The binder covers a mostly helical surface of a DUF1048 domain-containing protein from Enterococcus villorum, where hydrophobic side chains lie alongside polar and acidic ones. The binder is a nanobody with three variable loops, CDR1 to CDR3. Residues are numbered sequentially along each chain, not by an antibody scheme. All structures and outcomes here are computed predictions, untested in the laboratory.

Target sequence: MMFRKMIEEKKDWHAYMNRVKKLPEDYQMVYKECRKYFFKVLSVETFQMAECLQEILDLFEEGSTNGKAVLDITGKDIAAFCDGLIESQKY

Starting nanobody: QVQLVESGGGLVQPRGSLRLSCAASGFTISGNKLSWYRQAPGKEREMVSTILSFLGLTNYSDSVKGRFTISRDNAKNTVYLHMNSLKPEDTAVYYCNARYRGRNPWGQGTQVTVSS

Computed backbone of the complex, before any changes:
């Protein structure tokens, strides 16, 4: 059971990372900047970091599918965008 | 059309067990946050458990830790709440909720009643 659960989680991780790779290049660059920011400000908050990374991918897929530029979604201030996402995840 | 449909509620004795299901349609759960909430009569709706499908990370309210387990089956597009050691104070309508594209779709709820 333990090994099977680990494999299933790895499959979900690989599928998730493949979704990132399918994003347009400008989206991928901003995604990486957001990830760096979350690592800096959320560092040991693994659950919050995962929440934010999942939210960004969902929003970026919608935006890219609709033909938006990535900065139309985030604005020029990437840190402010990320701070807004952190706040939006609170219960 | 995004939809969440809960099932599996019912009447159960104290210390009993029950499994709730939340079937999702209109999106795949594999990359999204799904949560169980509950609302007892006269109380505010409260978070019970959350699962992030990204790494399989889970979170629980203090009142259910060690008794409830959230899980998912991506192939069935379904999230579960396994409830053990049930108490009368667990009596509530249980709701499924997702975070999807900046929105928060809710299910209709399923009643769980724990009586002695």
């Amino acid at each position: 059971m333990m090994f099977r659960k680990m494999i299933e989680e790895k499959k979900d991780w690989h599928a998730y990372m493949n979704r990132v790779k399918k994003l347009p290049e400008d989206y991928q660059m901003v995604y990486k900047e957001c990830r760096k920011y979350f690592f800096k400000v959320l560092s040991v908050e693994t659950f919050q970091m995962a929440e934010c990374l999942q939210e960004i991918l969902d929003l970026f897929e919608e935006g890219s599918t609709n033909g938006k530029a990535v900065l139309d979604i985030t604005g020029k201030d990437i840190a402010a965008f990320c701070d807004g996402l952190i706040e939006s995840q609170k219960y | 059309q995004v939809q969440l449909v809960e099932s599996g509620g019912g009447l159960v004795q104290p210390r009993g067990s029950l499994r709730l299901s939340c079937a999702a349609s209109g999106f795949t759960i594999s990359g999204n946050k799904l949560s169980w909430y509950r609302q007892a009569p006269g109380k505010e709706r409260e978070m019970v458990s959350t699962i992030l499908s990204f790494l399989g990370l889970t979170n629980y309210s203090d009142s259910v830790k060690g008794r409830f387990t959230i899980s998912r089956d991506n192939a069935k597009n379904t999230v579960y709440l396994h409830m053990n050691s049930l108490k009368p104070e667990d009596t509530a309508v249980y709701y499924c909720n997702a975070r999807y594209r900046g929105r928060n779709p809710w299910g209709q709820g399923t009643q769980v009643t724990v009586s002695s």

Each variant makes one swap in the parent sequence, meaning the best design so far.

## Branching at position 52

Q: What happens with L52->I, which moves the branch of a CDR2 side chain closer to the backbone?

A: The variant is predicted to bind far worse. The binder's L52 rests against the target's F47, A50 and E51, whereas isoleucine yields no reliable model of the complex. Both residues are hydrophobic and equal in size, so this spot probably depends on leucine's shape.

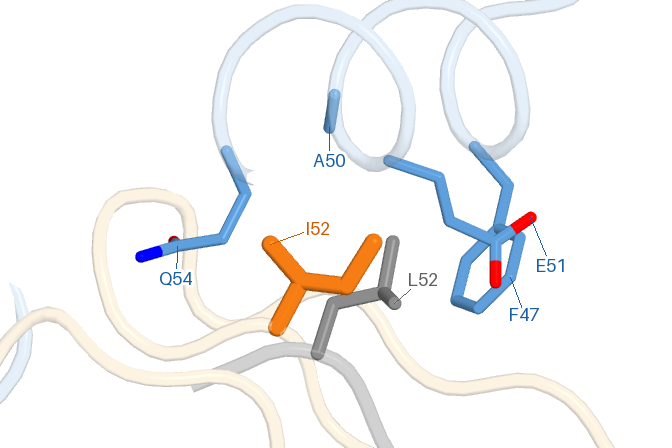
L52->I is shown with target residues F47, A50, E51 and Q54, with the old side chain gray, the new one orange and the target's residues blue. Here and below, any dashes link polar atoms that lie close in one sampled model; a bond that most other predictions lack is treated as absent in the text.

## Serine at position 54

Q: How does F54->S, trading a CDR2 ring for a small polar group, affect the design?

A: Predicted binding is better. The binder's F54 lies against the target's W13, Y16, A50 and Q54, and its backbone hydrogen-bonds to Q54. Serine keeps only the packing and backbone bond with Q54, but two binder neighbours gain contacts: L55 with the target's Y16, and L57 with its I7. Removing the ring may let the loop settle more closely. This variant becomes the parent sequence.

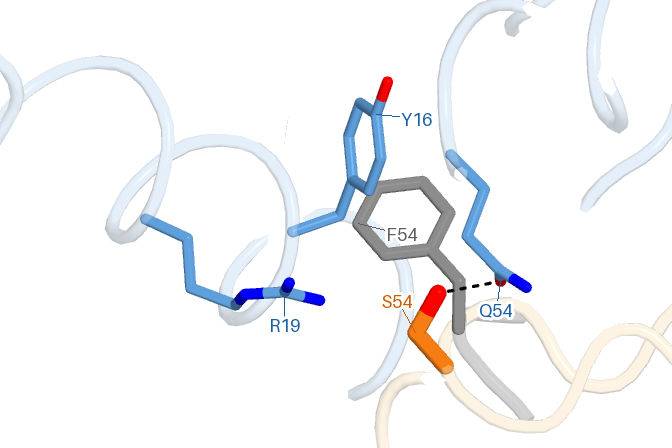
F54->S is shown with target residues Y16, R19 and Q54, the old binder laid onto the new pose.

## Proline in CDR1

Q: What does G31->P, from the most flexible residue to the most constrained, do in CDR1?

A: The model expects much worse binding. The binder's G31 only grazes the target's R19 and Q54, yet the proline variant cannot be placed with confidence. Such light contacts do not explain the loss. Proline may prevent a backbone shape that the loop needs.

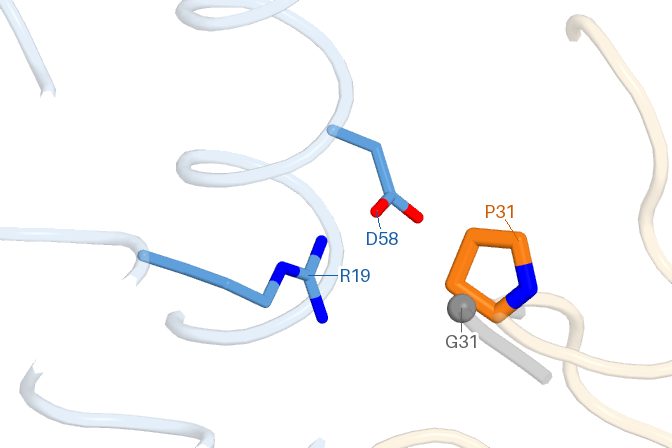
G31->P is shown with target residues R19 and D58.

## Tyrosine at position 57

Q: How does the design respond to L57->Y, an aromatic swap in CDR2?

A: It is predicted to bind far worse. In the parent sequence, the binder's L57 nestles against the target's M6, I7 and F47. With tyrosine, no dependable arrangement emerges. A rigid ring tipped with a hydroxyl may suit these hydrophobic neighbours less well than a compact, nonpolar leucine.

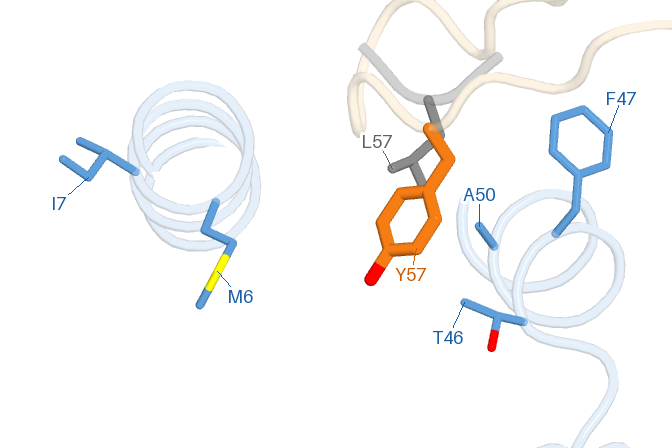
L57->Y is shown with target residues M6, I7, T46, F47 and A50.

## Lysine in CDR3

Q: What follows from R101->K, which exchanges one positive residue for another in CDR3?

A: Worse binding is predicted. The binder's R101 forms salt bridges with the target's D58 and E62, leans on E62 and hydrogen-bonds to D58 through its backbone. Lysine retains only the contacts with E62. Arginine's broad guanidinium group seems able to serve two acids where lysine's single amino group serves one.

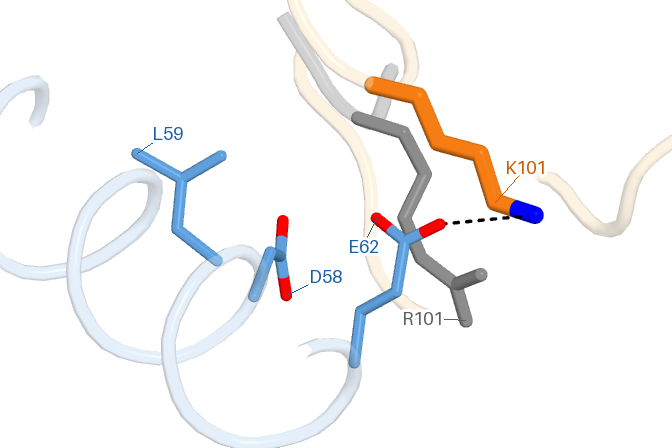
R101->K is shown with target residues D58, L59 and E62.

## A ring at position 58

Q: What is the effect of T58->F, which puts a large hydrophobic residue at the end of CDR2?

A: This variant is expected to bind much worse. The binder's T58 hardly meets the target, just brushing F47, and phenylalanine leaves the complex without a trustworthy model. The contacts offer no clear cause, though the ring might disturb the adjacent binder residues L57 and N59, which both touch the target.

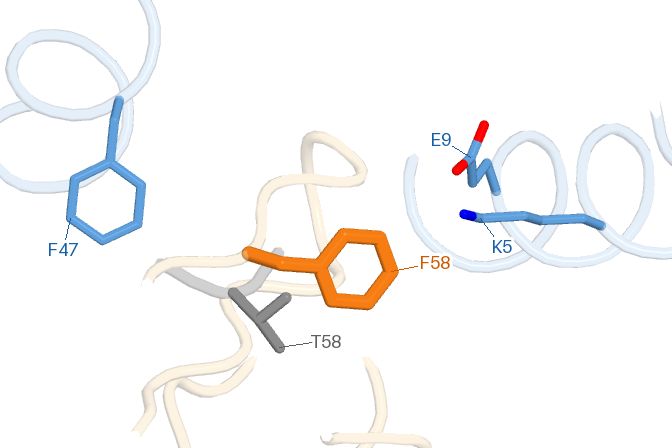
T58->F is shown with target residues K5, E9 and F47.

## Tyrosine at position 50

Q: Where does T50->Y, a larger hydroxyl-bearing residue at the base of CDR2, take the design?

A: Toward far worse predicted binding. The binder's T50 sits against the target's F47, and the tyrosine variant finds no convincing placement. Two aromatic rings can pack well together, but there may be room here only for something as small and polar as threonine.

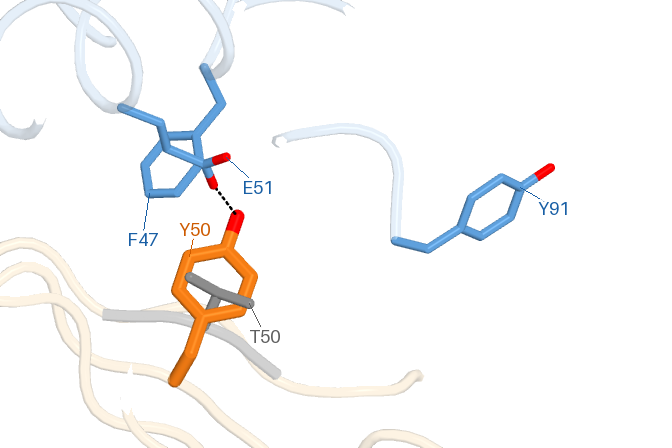
T50->Y is shown with target residues F47, E51 and Y91.

## Asparagine in CDR3

Q: How does Y100->N, replacing a CDR3 ring with a short amide, compare with the parent sequence?

A: The two are predicted to bind about equally well. The binder's Y100 scarcely reaches the target's D58, while asparagine hydrogen-bonds to it. The binder also gains contacts from G31 to the target's Q54, L57 to T46 and R101 to L59. However, its R99 loses the packing and salt bridge with the target's E55, and its R101 loses the backbone bond to D58. Gains and losses appear to cancel, and Y100 stays.

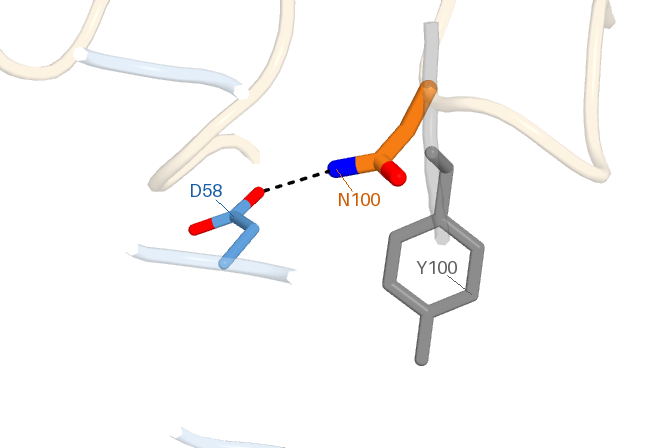
Y100->N is shown with target residue D58.

## Arginine in CDR1

Q: What comes of K33->R, which keeps a positive charge in CDR1 but changes its shape?

A: The prediction is for far worse binding. The binder's K33 lies along the target's E51, forms a salt bridge with it and hydrogen-bonds to Q89. Arginine gives no credible bound structure. Its longer, wider tip may not fit between these partners, which suggests that charge alone is insufficient.

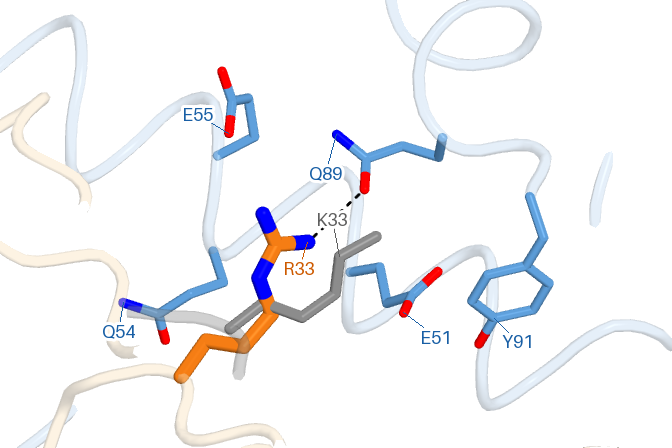
K33->R is shown with target residues E51, Q54, E55, Q89 and Y91.

## A ring at position 55

Q: What does L55->F, an aromatic swap in the middle of CDR2, bring?

A: The variant is predicted to bind far better. The binder's L55 touches the target's I7, Y16 and A50. Phenylalanine keeps all three and also reaches F3 and Q54, although the binder's L57 gives up its contact with I7. The broad ring probably fills this largely hydrophobic patch more completely, with aromatic partners in F3 and Y16. The parent sequence now carries both F54->S and L55->F.

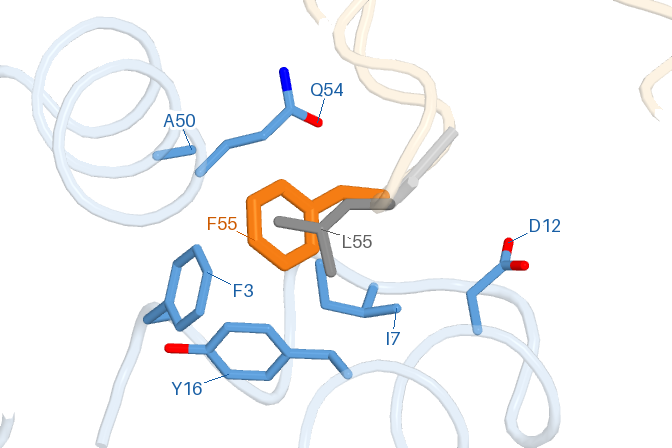
L55->F is shown with target residues F3, I7, D12, Y16, A50 and Q54.

## Arginine at position 57

Q: How does L57->R, adding a charge to CDR2, fare in this parent sequence?

A: Much worse, in predicted binding. The binder's L57 contacts the target's M6 and F47. Arginine keeps F47 and hydrogen-bonds to the backbone of the target's K5, but leaves M6. The binder's L52 picks up the target's Q54, while its F55 loses F3 and its N32 loses a hydrogen bond to D58. As with tyrosine, a larger, more polar residue seems a poor match for this hydrophobic spot.

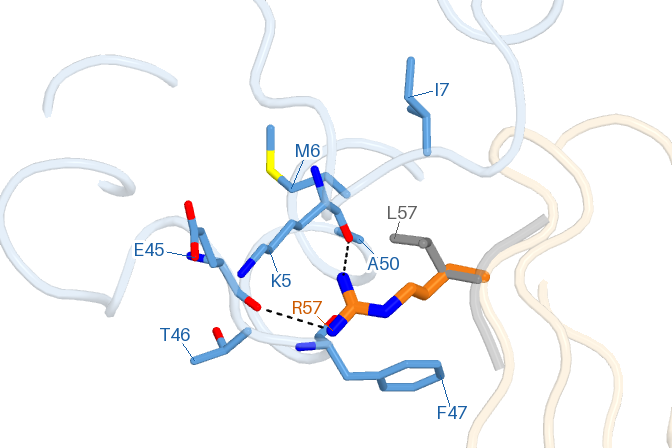
L57->R is shown with target residues K5, M6, I7, E45, T46, F47 and A50.

## Isoleucine at position 50

Q: What happens with T50->I, which keeps threonine's branching but drops its hydroxyl?

A: Binding is predicted to be far worse. Isoleucine keeps threonine's contact with the target's F47 and adds Y91. Elsewhere, the binder's G31 gains a backbone bond to the target's R19, and its L52 reaches Q54. But the binder's F55 trades the target's F3 and I7 for W13, and its N32 loses the bond to D58. Extra bulk at the loop's base may unseat F55, consistent with tyrosine also faring badly here.

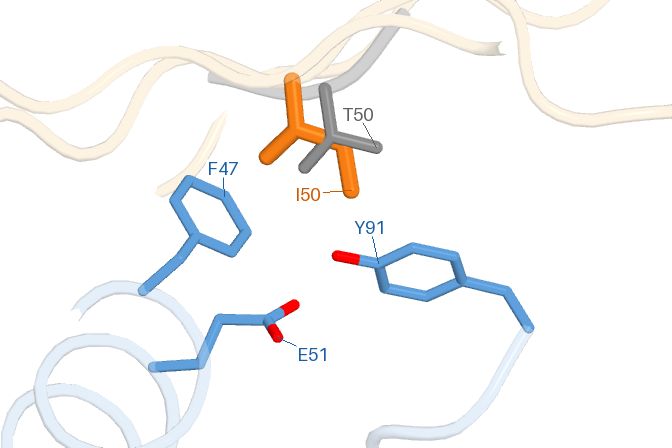
T50->I is shown with target residues F47, E51 and Y91.

## Asparagine at position 54

Q: How does S54->N, a somewhat larger polar residue in CDR2, change things?

A: It is expected to bind far worse. In the current parent sequence, the binder's S54 hydrogen-bonds to the target's R19 and Q54, besides its packing and backbone bond with Q54. Asparagine keeps all of this and adds the target's Y16, and the binder's G31 and G102 gain backbone bonds. Yet the binder's N32 and R101 each lose a contact with the target's D58, and its L57 leaves M6. The local contacts do not explain so large a drop, though the extra size may strain the fit elsewhere.

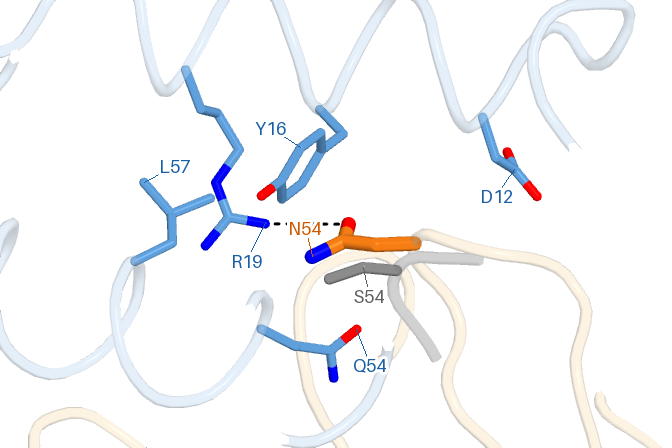
S54->N is shown with target residues D12, Y16, R19, Q54 and L57.

## Isoleucine in CDR3

Q: What results from R99->I, making a charged CDR3 position hydrophobic?

A: Far worse binding is predicted. The binder's R99 lies against the target's E55 and forms a salt bridge with it. With isoleucine the nanobody shifts, and the new side chain meets the target's F81, G84 and L85 instead. The binder's R72 loses its salt bridge to the target's D12, N32 its bond to D58, and F55 its contact with F3. The charge pair may help hold the whole nanobody in position.

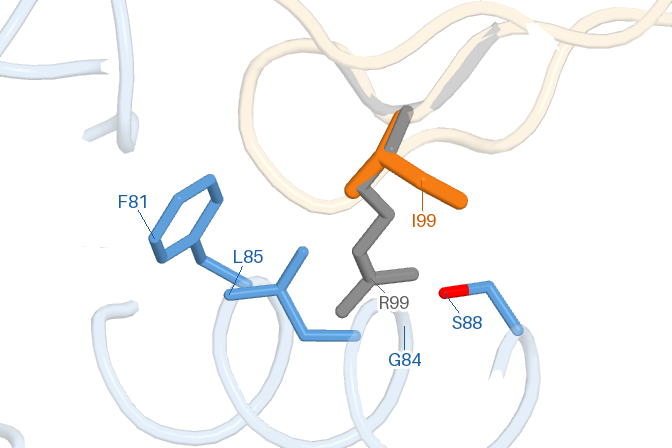
R99->I is shown with target residues F81, G84, L85 and S88, the old binder laid onto the new pose.

## Glycine at position 54

Q: What does S54->G, removing this CDR2 side chain altogether, do?

A: The variant is predicted to bind worse. Serine's bonds to the target's R19 and Q54 disappear, the nanobody moves, and glycine only skims the target's D12, W13 and Y16. In CDR1, the binder's S30 gains a bond to the target's D12, and G31 and N32 to R19. However, N32 loses its bonds to Q54 and D58, and the binder's F55 leaves F3. Without the hydroxyl, a more flexible loop is probably less well anchored.

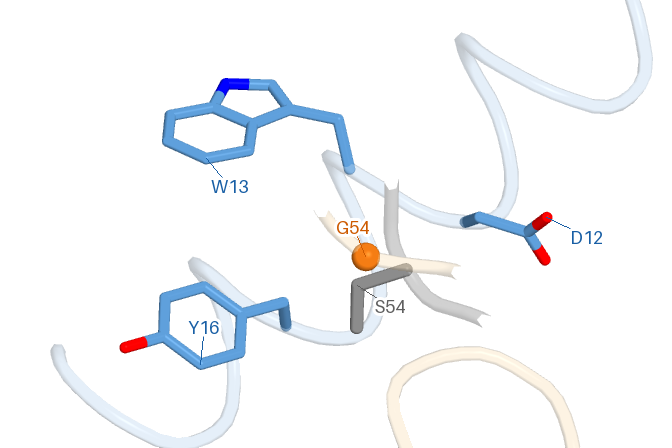
S54->G is shown with target residues D12, W13 and Y16, the old binder laid onto the new pose.

## Alanine at position 54

Q: And what of S54->A, which removes only the hydroxyl?

A: Predicted binding is worse. Alanine preserves the packing and backbone bond with the target's Q54, but cannot make serine's side-chain bonds to R19 and Q54. The binder's F55 gains the target's L53, while its N32 loses the bond to D58. Taken with the other residues tried here, this suggests that the position needs both small size and a hydroxyl. S54 stays.

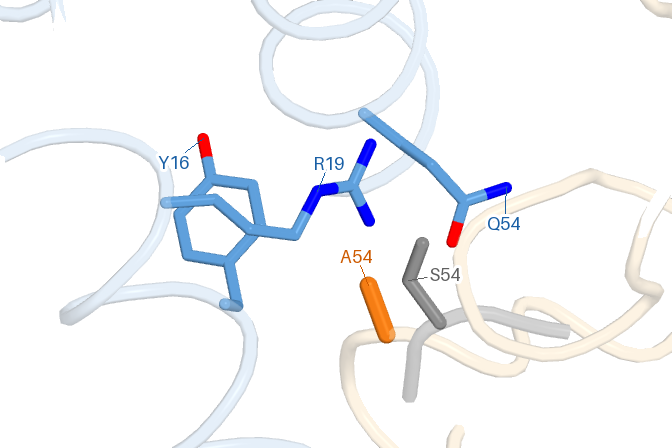
S54->A is shown with target residues Y16, R19 and Q54.

## What this target wants

The best design carries F54->S and L55->F. It is predicted to bind far better than the starting nanobody, with moderate confidence in the modelled interface.

Final nanobody: QVQLVESGGGLVQPRGSLRLSCAASGFTISGNKLSWYRQAPGKEREMVSTILSSFGLTNYSDSVKGRFTISRDNAKNTVYLHMNSLKPEDTAVYYCNARYRGRNPWGQGTQVTVSS

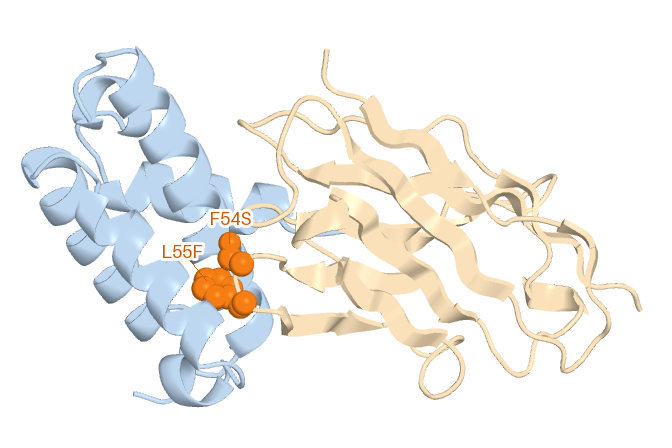
The whole final complex is shown with the target pale blue, the binder pale orange and the side chains that differ from the start as orange spheres.

The predictions favor a closely fitted CDR2. Binder position 55 does best with phenylalanine against the target's F3, I7, Y16 and A50, and position 54 with serine bonding to R19 and Q54. Leucines at binder positions 52 and 57 and threonine at 50 pack around the target's F47.

The target's acids favor particular positive partners on the binder: K33 for E51, R99 for E55, and R101 for D58 and E62. The binder's N32 bonds to the target's Q54 and D58, and its framework residues M47 and R72 meet Y91 and D12, though these three binder positions are not varied here. Binder position 100 accepts either tyrosine or asparagine.

The predictions argue against proline at binder position 31, added bulk at 50, 54, 57 or 58, and removing the hydroxyl at 54 or the charge at 99. Even isoleucine for leucine at 52, or exchanging lysine and arginine at 33 or 101, is disfavored: this surface appears to select for shape as well as chemistry.